# Minibinder substitutions against an Arthrobacter lipoprotein

Target, an Arthrobacter lipoprotein (possibly one domain of it): MLSTSKRMAVLLSTAGLISGSAVLATPAAAAGTECEPGDVKTSFNHHYVTTSKEAVSSITLSNVSGSEAPTSVTAKTDGTATASVSGPVPFDEILAPLQAQVSADASARETWTESDAVKVTGPMPAGQSRVAEYGFTIVTFSGAQQTCQLDGQFGPQARFAGTAPTGTYVENYTLPYVP

Starting binder: GRKLIRHRLEHQLTDNIIAQIFIDFDKDNPSVLYRVIIILILPGPVSEEEIQEAMERAQKIAREALEALRQ

The predicted pose of the binder on its target:
């Protein structure tokens, strides 16, 4: 049996890191490292980060009568926006860095479930239209992920690009005429 | 610009309220809903309760029409 003593001697030779100046004087002792193997770094192209609004729906009240109309309306809203990413990196690995470096409110999915999305108050003059536009705010992003290799250096960039919802919005405005 | 397929509905909800509903789908991917637009036109006097009830009716009509279009 290549016995426990030979394995112990091999382990002592490996553990001879204490006495093995050649191992300690080899590349590991002389080389600096930027990361520990398995560490992940995610970076973003900040010049190309943009935000936009994606309308889900709009509601318009148009007073074509000859008199003022009272207004007080709420409308149920629903809809969903989902993150989309291209490249080899799945979005669930991008989300936390995206939140930390680009947009804290970014998510994989945003859903309208609130029934009070649109509120119009006060008298509406003859000939006036009132509009509520609502939907999602969207961040567009790109970047790269790198994984620390066994030599303690970050590996090649795995590039990605995509969109993610960052929240919901409601925008109310008034038109001076019927559209 | 974006190319759409539009379905238009119009309902006289009361003598003083007309609902116009537009349901837009992406023309290149027609299973994808782009948006729903609801317009309440008020040709005569209305109360707040009437407008609220009309909005709820219009949204129900829109939801049912959308469900029918997706089958």

All structures and binding effects described here are computed predictions, not measurements.

## Variant 1

Q: What happens when the binder takes Ile41Ala, Leu42Ala, Val46Thr and Glu48Ala together?

A: The variant is expected to be a much weaker binder, and the starting design stays. In that design's third strand, Ile41 packs against target Val64, and Leu42 makes backbone hydrogen bonds with target Ser62, Val64 and Ser65. Loop residue Val46 grazes the target, and helix residue Glu48 rests on target Pro70 and Ser72. The variant has no reliably modelled complex. Lost side-chain bulk may matter, but the four effects cannot be separated.

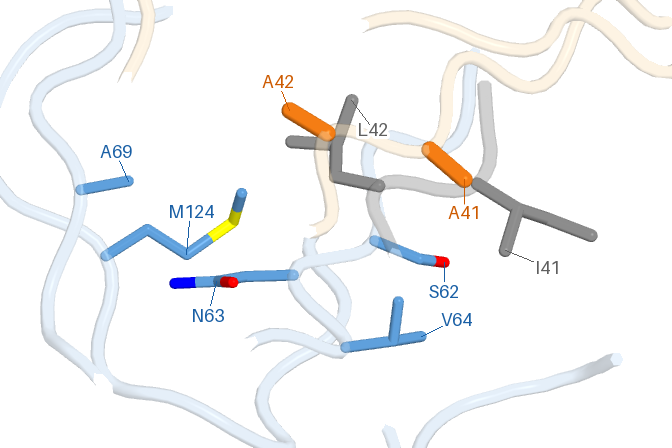
Leu42Ala and Ile41Ala near target Ser62, Asn63 and Val64, with old side chains gray, new ones orange and target residues blue. The close-ups each come from a single predicted structure, whose polar contacts are dashed; only those that persist from model to model count as bonds in the text.

## Variant 2

Q: What does Val36Ile do in the binder's third strand?

A: It is expected to give a stronger binder and is carried forward. Ile36 keeps valine's backbone hydrogen bonds to target Ser57 and Ser58 and adds pairing with target Val56. Binder Arg35 and Ile51 gain packing on target Val56 and Pro70, respectively, while binder Gln52 leaves target Val73. Isoleucine also favors strands, and its extra carbon may help seat this one.

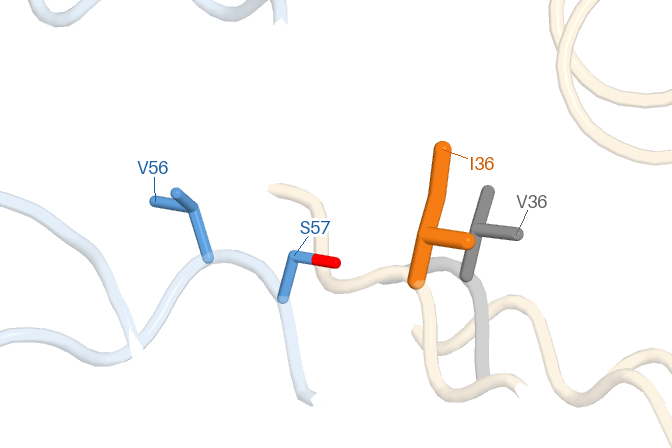
Val36Ile beside target Val56 and Ser57.

## Variant 3

Q: How does Ile51Thr, in the binder's helix, fare?

A: A stronger binder is expected, making this the best design so far. Ile51 packs against target Leu61, Pro70 and Val73, whereas the smaller, more polar threonine keeps only Leu61. The contacts do not explain the gain.

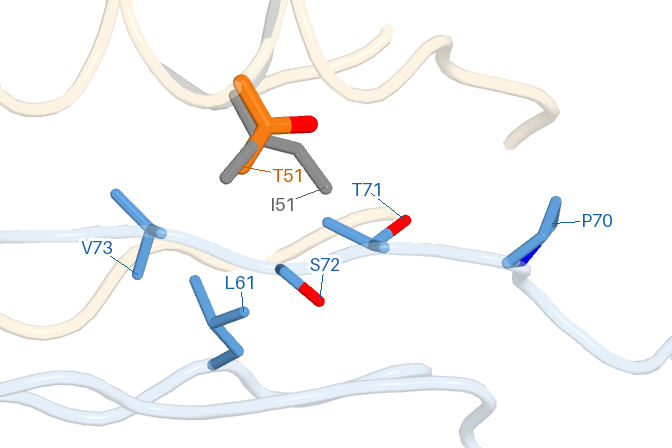
Ile51Thr among target Leu61, Pro70 and Val73.

## Variant 4

Q: What follows from shortening a helix side chain with Glu48Asp?

A: This variant is expected to be a weaker binder and is dropped. Glu48 lies against target Thr71, while Asp48 touches target Ser72 instead. The charge is unchanged, so glutamate's longer reach or greater helix preference may account for the difference.

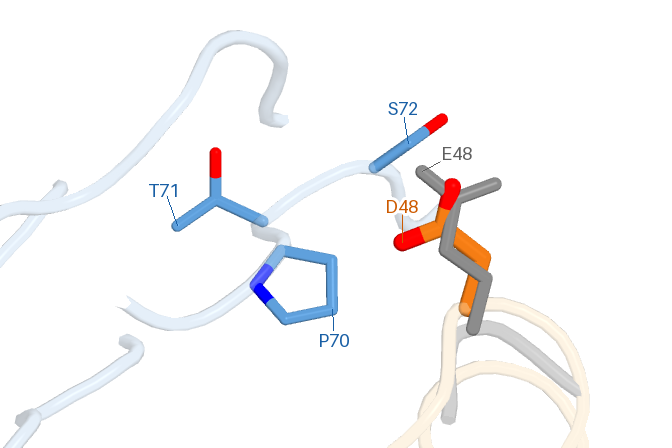
Glu48Asp next to target Pro70, Thr71 and Ser72.

## Variant 5

Q: What is the effect of Met55Lys in the same helix?

A: The result is expected to be a much weaker binder, so methionine stays. Met55 covers a hydrophobic patch formed by target Ile59, Val73 and Ala75, of which lysine reaches only Ile59. Binder Gln52 and Gln59 also lose packing, and binder Arg2 loses its salt bridge to target Glu54. A charged tip probably suits this nonpolar patch poorly.

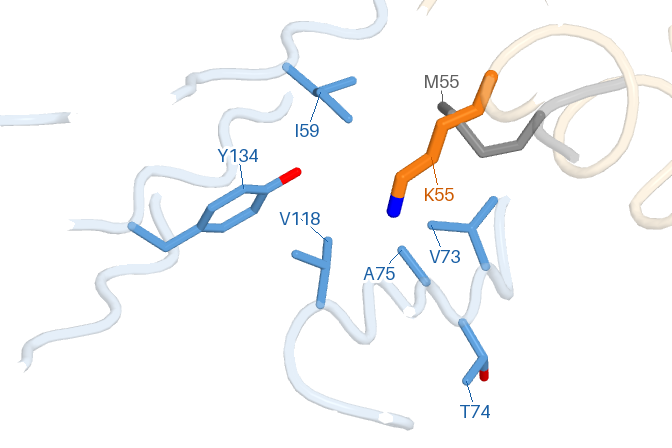
Met55Lys with target Ile59, Val73 and Ala75.

## Variant 6

Q: How do Arg2Tyr, Gln52Leu, Met55Trp and Gln59Phe work together?

A: They are expected to make a much weaker binder and are not kept. No dependable binding arrangement emerges. The substitutions remove the groups that link Arg2 to target Glu54, Gln52 to the backbone of target Thr74, and Gln59 to that of target Lys76. Tryptophan may also crowd the patch under Met55, although no single cause is isolated.

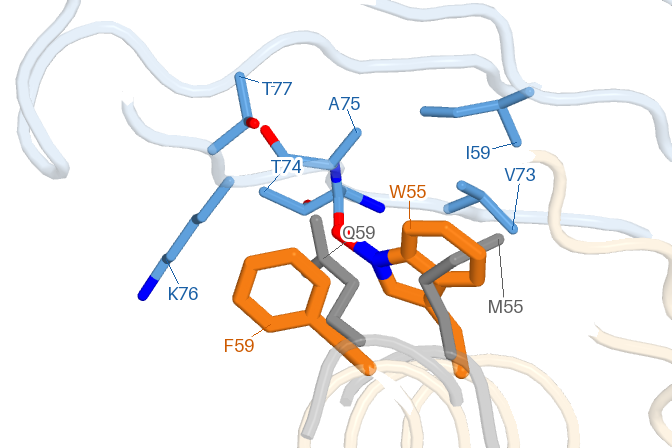
Met55Trp and Gln59Phe near target Ile59, Val73, Ala75 and Lys76.

## Variant 7

Q: What if the third strand takes Ile36Met, Ile37Leu, Ile39Thr and Leu42Met?

A: A much weaker binder is expected, and the best design so far stands. In that design, Ile36 and Leu42 pair with the target backbone, Ile39 packs on target Thr60, and Ile37 brushes target Ser58. The variant cannot be placed on the target with confidence. Losing two strand-favoring isoleucines to methionine and leucine, and making position 39 polar, may together unsettle the strand.

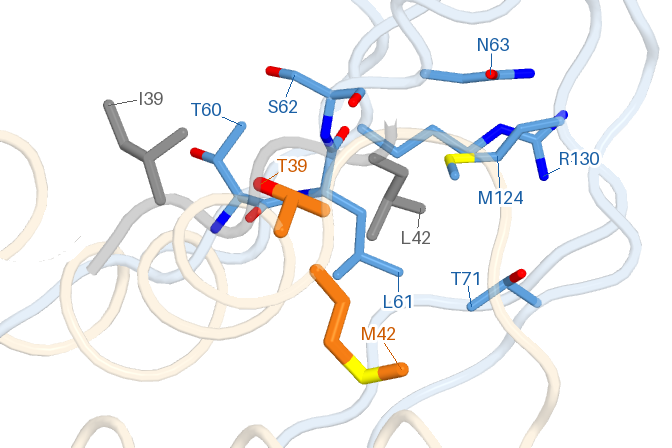
Leu42Met and Ile39Thr near target Thr60, Leu61 and Ser62, with the variant laid onto the earlier design's pose.

## Variant 8

Q: Where does the helix substitution Glu48Trp lead?

A: It leads to what is expected to be a much weaker binder, and Glu48 remains. Tryptophan keeps the contact with target Thr71 and adds target Pro70, so lost packing is not the explanation. Taken with the aspartate result, this suggests a preference for a long, flexible, polar side chain beside this target loop.

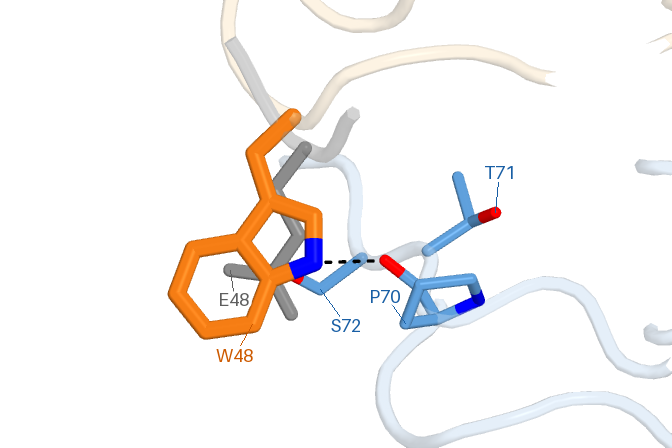
Glu48Trp beside target Pro70, Thr71 and Ser72.

## Variant 9

Q: What comes of combining Tyr34Lys, Arg35Lys, Leu40Phe and Gln52Arg?

A: The combination is expected to be a much weaker binder and is set aside. In the third strand, Lys34 gains a salt bridge to target Glu54, Lys35 packs on target Val56, and Phe40 keeps leucine's contacts. Binder Gln59 also gains packing on target Lys76. However, Arg52 loses glutamine's hydrogen bond to target Thr74, binder Arg2 leaves target Glu54, and binder Thr51 leaves target Leu61. These losses may outweigh the gains.

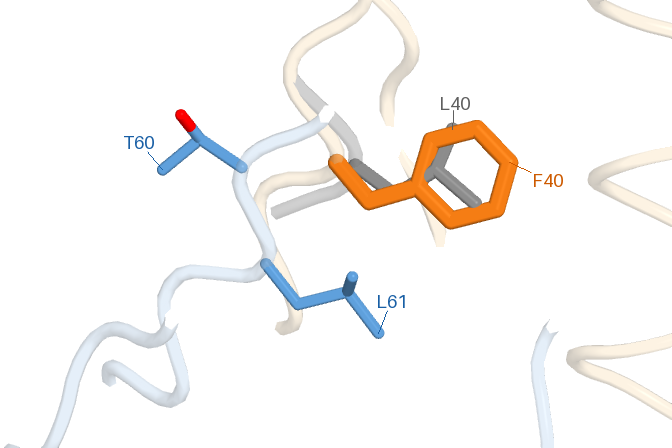
Leu40Phe with target Thr60 and Leu61.

## Variant 10

Q: How does the helix respond to Met55Phe?

A: With phenylalanine, the design is expected to be a much weaker binder, so Met55 is retained. Both residues pack on target Ile59, Val73 and Ala75, leaving the drop unexplained by contacts alone. Given the lysine result, the patch seems to need a side chain that is flexible as well as nonpolar.

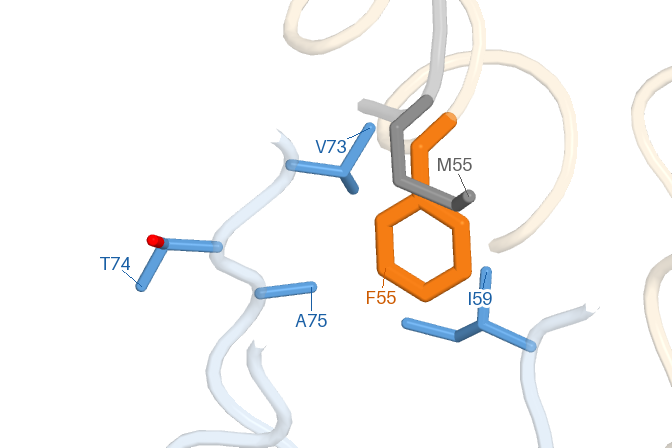
Met55Phe against target Ile59, Val73 and Ala75.

## Variant 11

Q: What does Pro43Lys do in the loop after the third strand?

A: It is expected to be a comparable binder and is not adopted. Proline packs against target Val64, while lysine only skims target Val64 and Ser65. That packing therefore seems to contribute little.

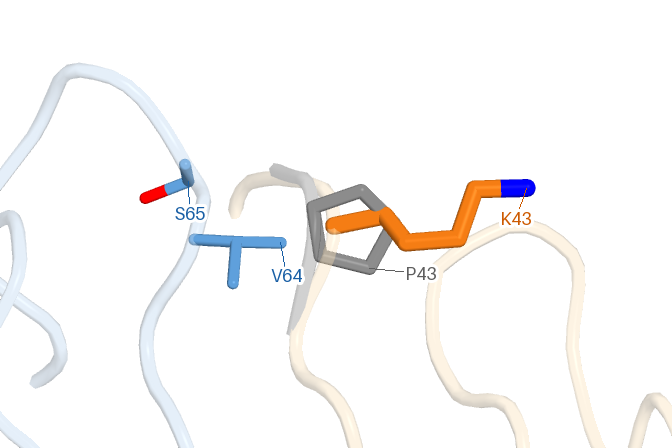
Pro43Lys near target Val64 and Ser65.

## Variant 12

Q: What is the outcome of Ile41Phe, Val46Tyr, Gln52His and Arg63Leu?

A: This set is expected to yield a much weaker binder and is discarded. Beforehand, Ile41 packs on target Val64, Val46 packs on target Thr71, Gln52 bonds to the backbone of target Thr74, and helix residue Arg63 hardly reaches target Asp78. Afterward, the predicted complex is too uncertain to interpret. The new rings may fit poorly, but none is tested alone.

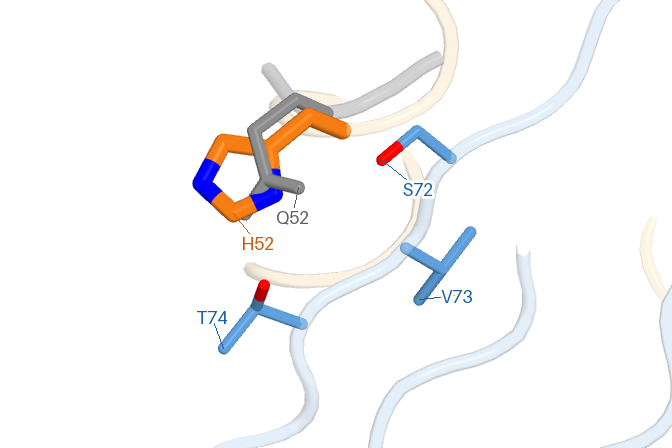
Gln52His beside target Ser72, Val73 and Thr74.

## Variant 13

Q: How does Arg35Phe, in the third strand, compare?

A: Here a much weaker binder is expected, and arginine stays. Phenylalanine packs on target Ala55, Val56 and Ser57, which arginine touches only lightly. Yet binder Arg2 loses its salt bridge to target Glu54, and binder Thr51 loses target Leu61. The ring may shift the binder, and it removes a positive charge near an acidic target residue.

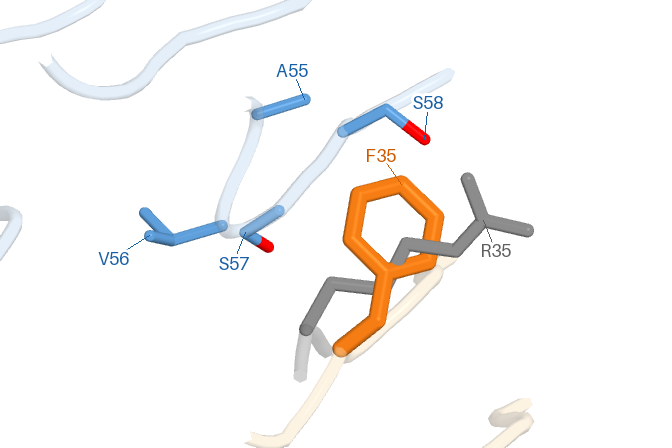
Arg35Phe along target Ala55, Val56 and Ser57.

## Variant 14

Q: What happens with Ile5Ser, Ser31Val, Ile37Lys and Pro43Thr?

A: The variant is expected to be a stronger binder and becomes the best design so far. Loop residue Ser31 has no stable target contact, but Val31 packs on target Ala81 and Ile138 and pairs with the backbone of target Thr82. Position 5, in the first strand, still makes no lasting contact. Lys37 still grazes target Ser58, and Thr43 packs on target Val64 as proline does.

Nearby, binder Val32 gains target Val56, while binder Arg35 bonds to the backbone of target Ala55 and takes over the Glu54 salt bridge from binder Arg2. Binder Ile36 loses its bond to target Ser57, and binder Gln52 its packing on target Thr74. The new hydrophobic contact at position 31 is a plausible contributor, though no variant isolates it.

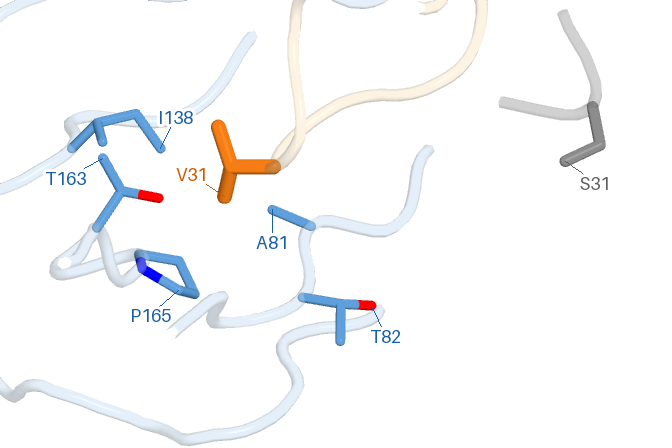
Ser31Val near target Ala81, Thr82 and Ile138, with the old binder laid onto the new pose.

## Variant 15

Q: What do Pro30Tyr, Lys37Thr, Val46Lys and Thr51Tyr do together?

A: They are expected to produce a weaker binder and are not carried forward. Tyr30 loses proline's packing on target Ser84, and Lys46 loses valine's on target Thr71. In the best design so far, Thr51 hydrogen-bonds to target Thr71 and packs on Thr71 and Val73, whereas Tyr51 lies on target Ala69 and Pro70. Position 37 changes little. Binder Arg2 regains target Glu54, apparently without offsetting the losses.

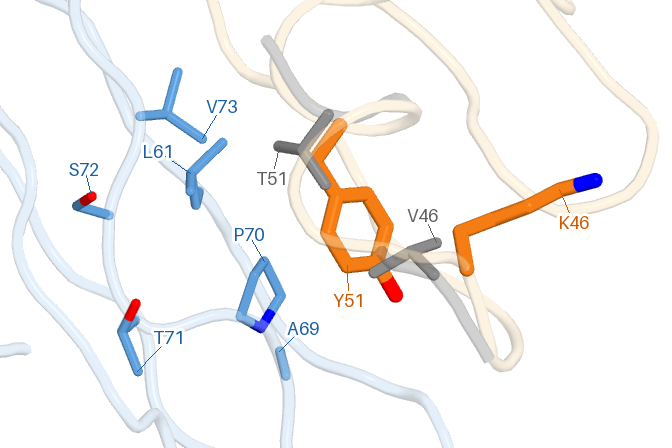
Thr51Tyr and Val46Lys near target Ala69, Pro70, Thr71 and Val73.

## What this target wants from a binder

Variant 14 is the best design overall and is expected to be a much stronger binder than the start. It carries Ile5Ser, Ser31Val, Val36Ile, Ile37Lys, Pro43Thr and Ile51Thr.

Final binder: GRKLSRHRLEHQLTDNIIAQIFIDFDKDNPVVLYRIKIILILTGPVSEEETQEAMERAQKIAREALEALRQ

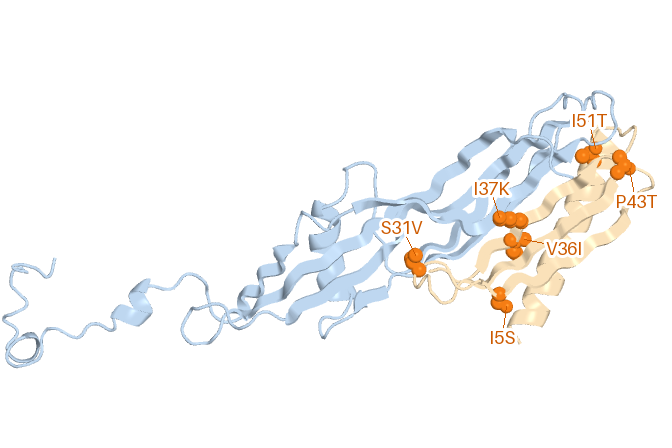
The final complex, with the target pale blue, the binder pale orange and side chains that differ from the start as orange spheres.

The predictions favor a binder strand whose positions 36, 38, 40 and 42 pair with the target backbone from Val56 to Ser65. Isoleucine is preferred to valine at 36, and binder Ile39 and Ile41 pack on target Thr60 and Val64. Ahead of the strand, the favored design places a small hydrophobic residue at 31, against target Ala81 and Ile138, and arginine at 35, facing target Glu54.

On the binder's helix, the predictions favor flexible, nonpolar Met55 over target Ile59, Val73 and Ala75, with polar neighbors. Glu48 hydrogen-bonds to target Ser72 and Thr51 to target Thr71. Gln52 and Gln59 reach the backbone of target Thr74 and Lys76, although neither glutamine is tested alone.

The predictions disfavor aromatic rings at binder positions 35, 48 and 55, lysine at 55 and aspartate at 48, while position 43 appears tolerant. Added packing alone is an unreliable guide to a better design against this target.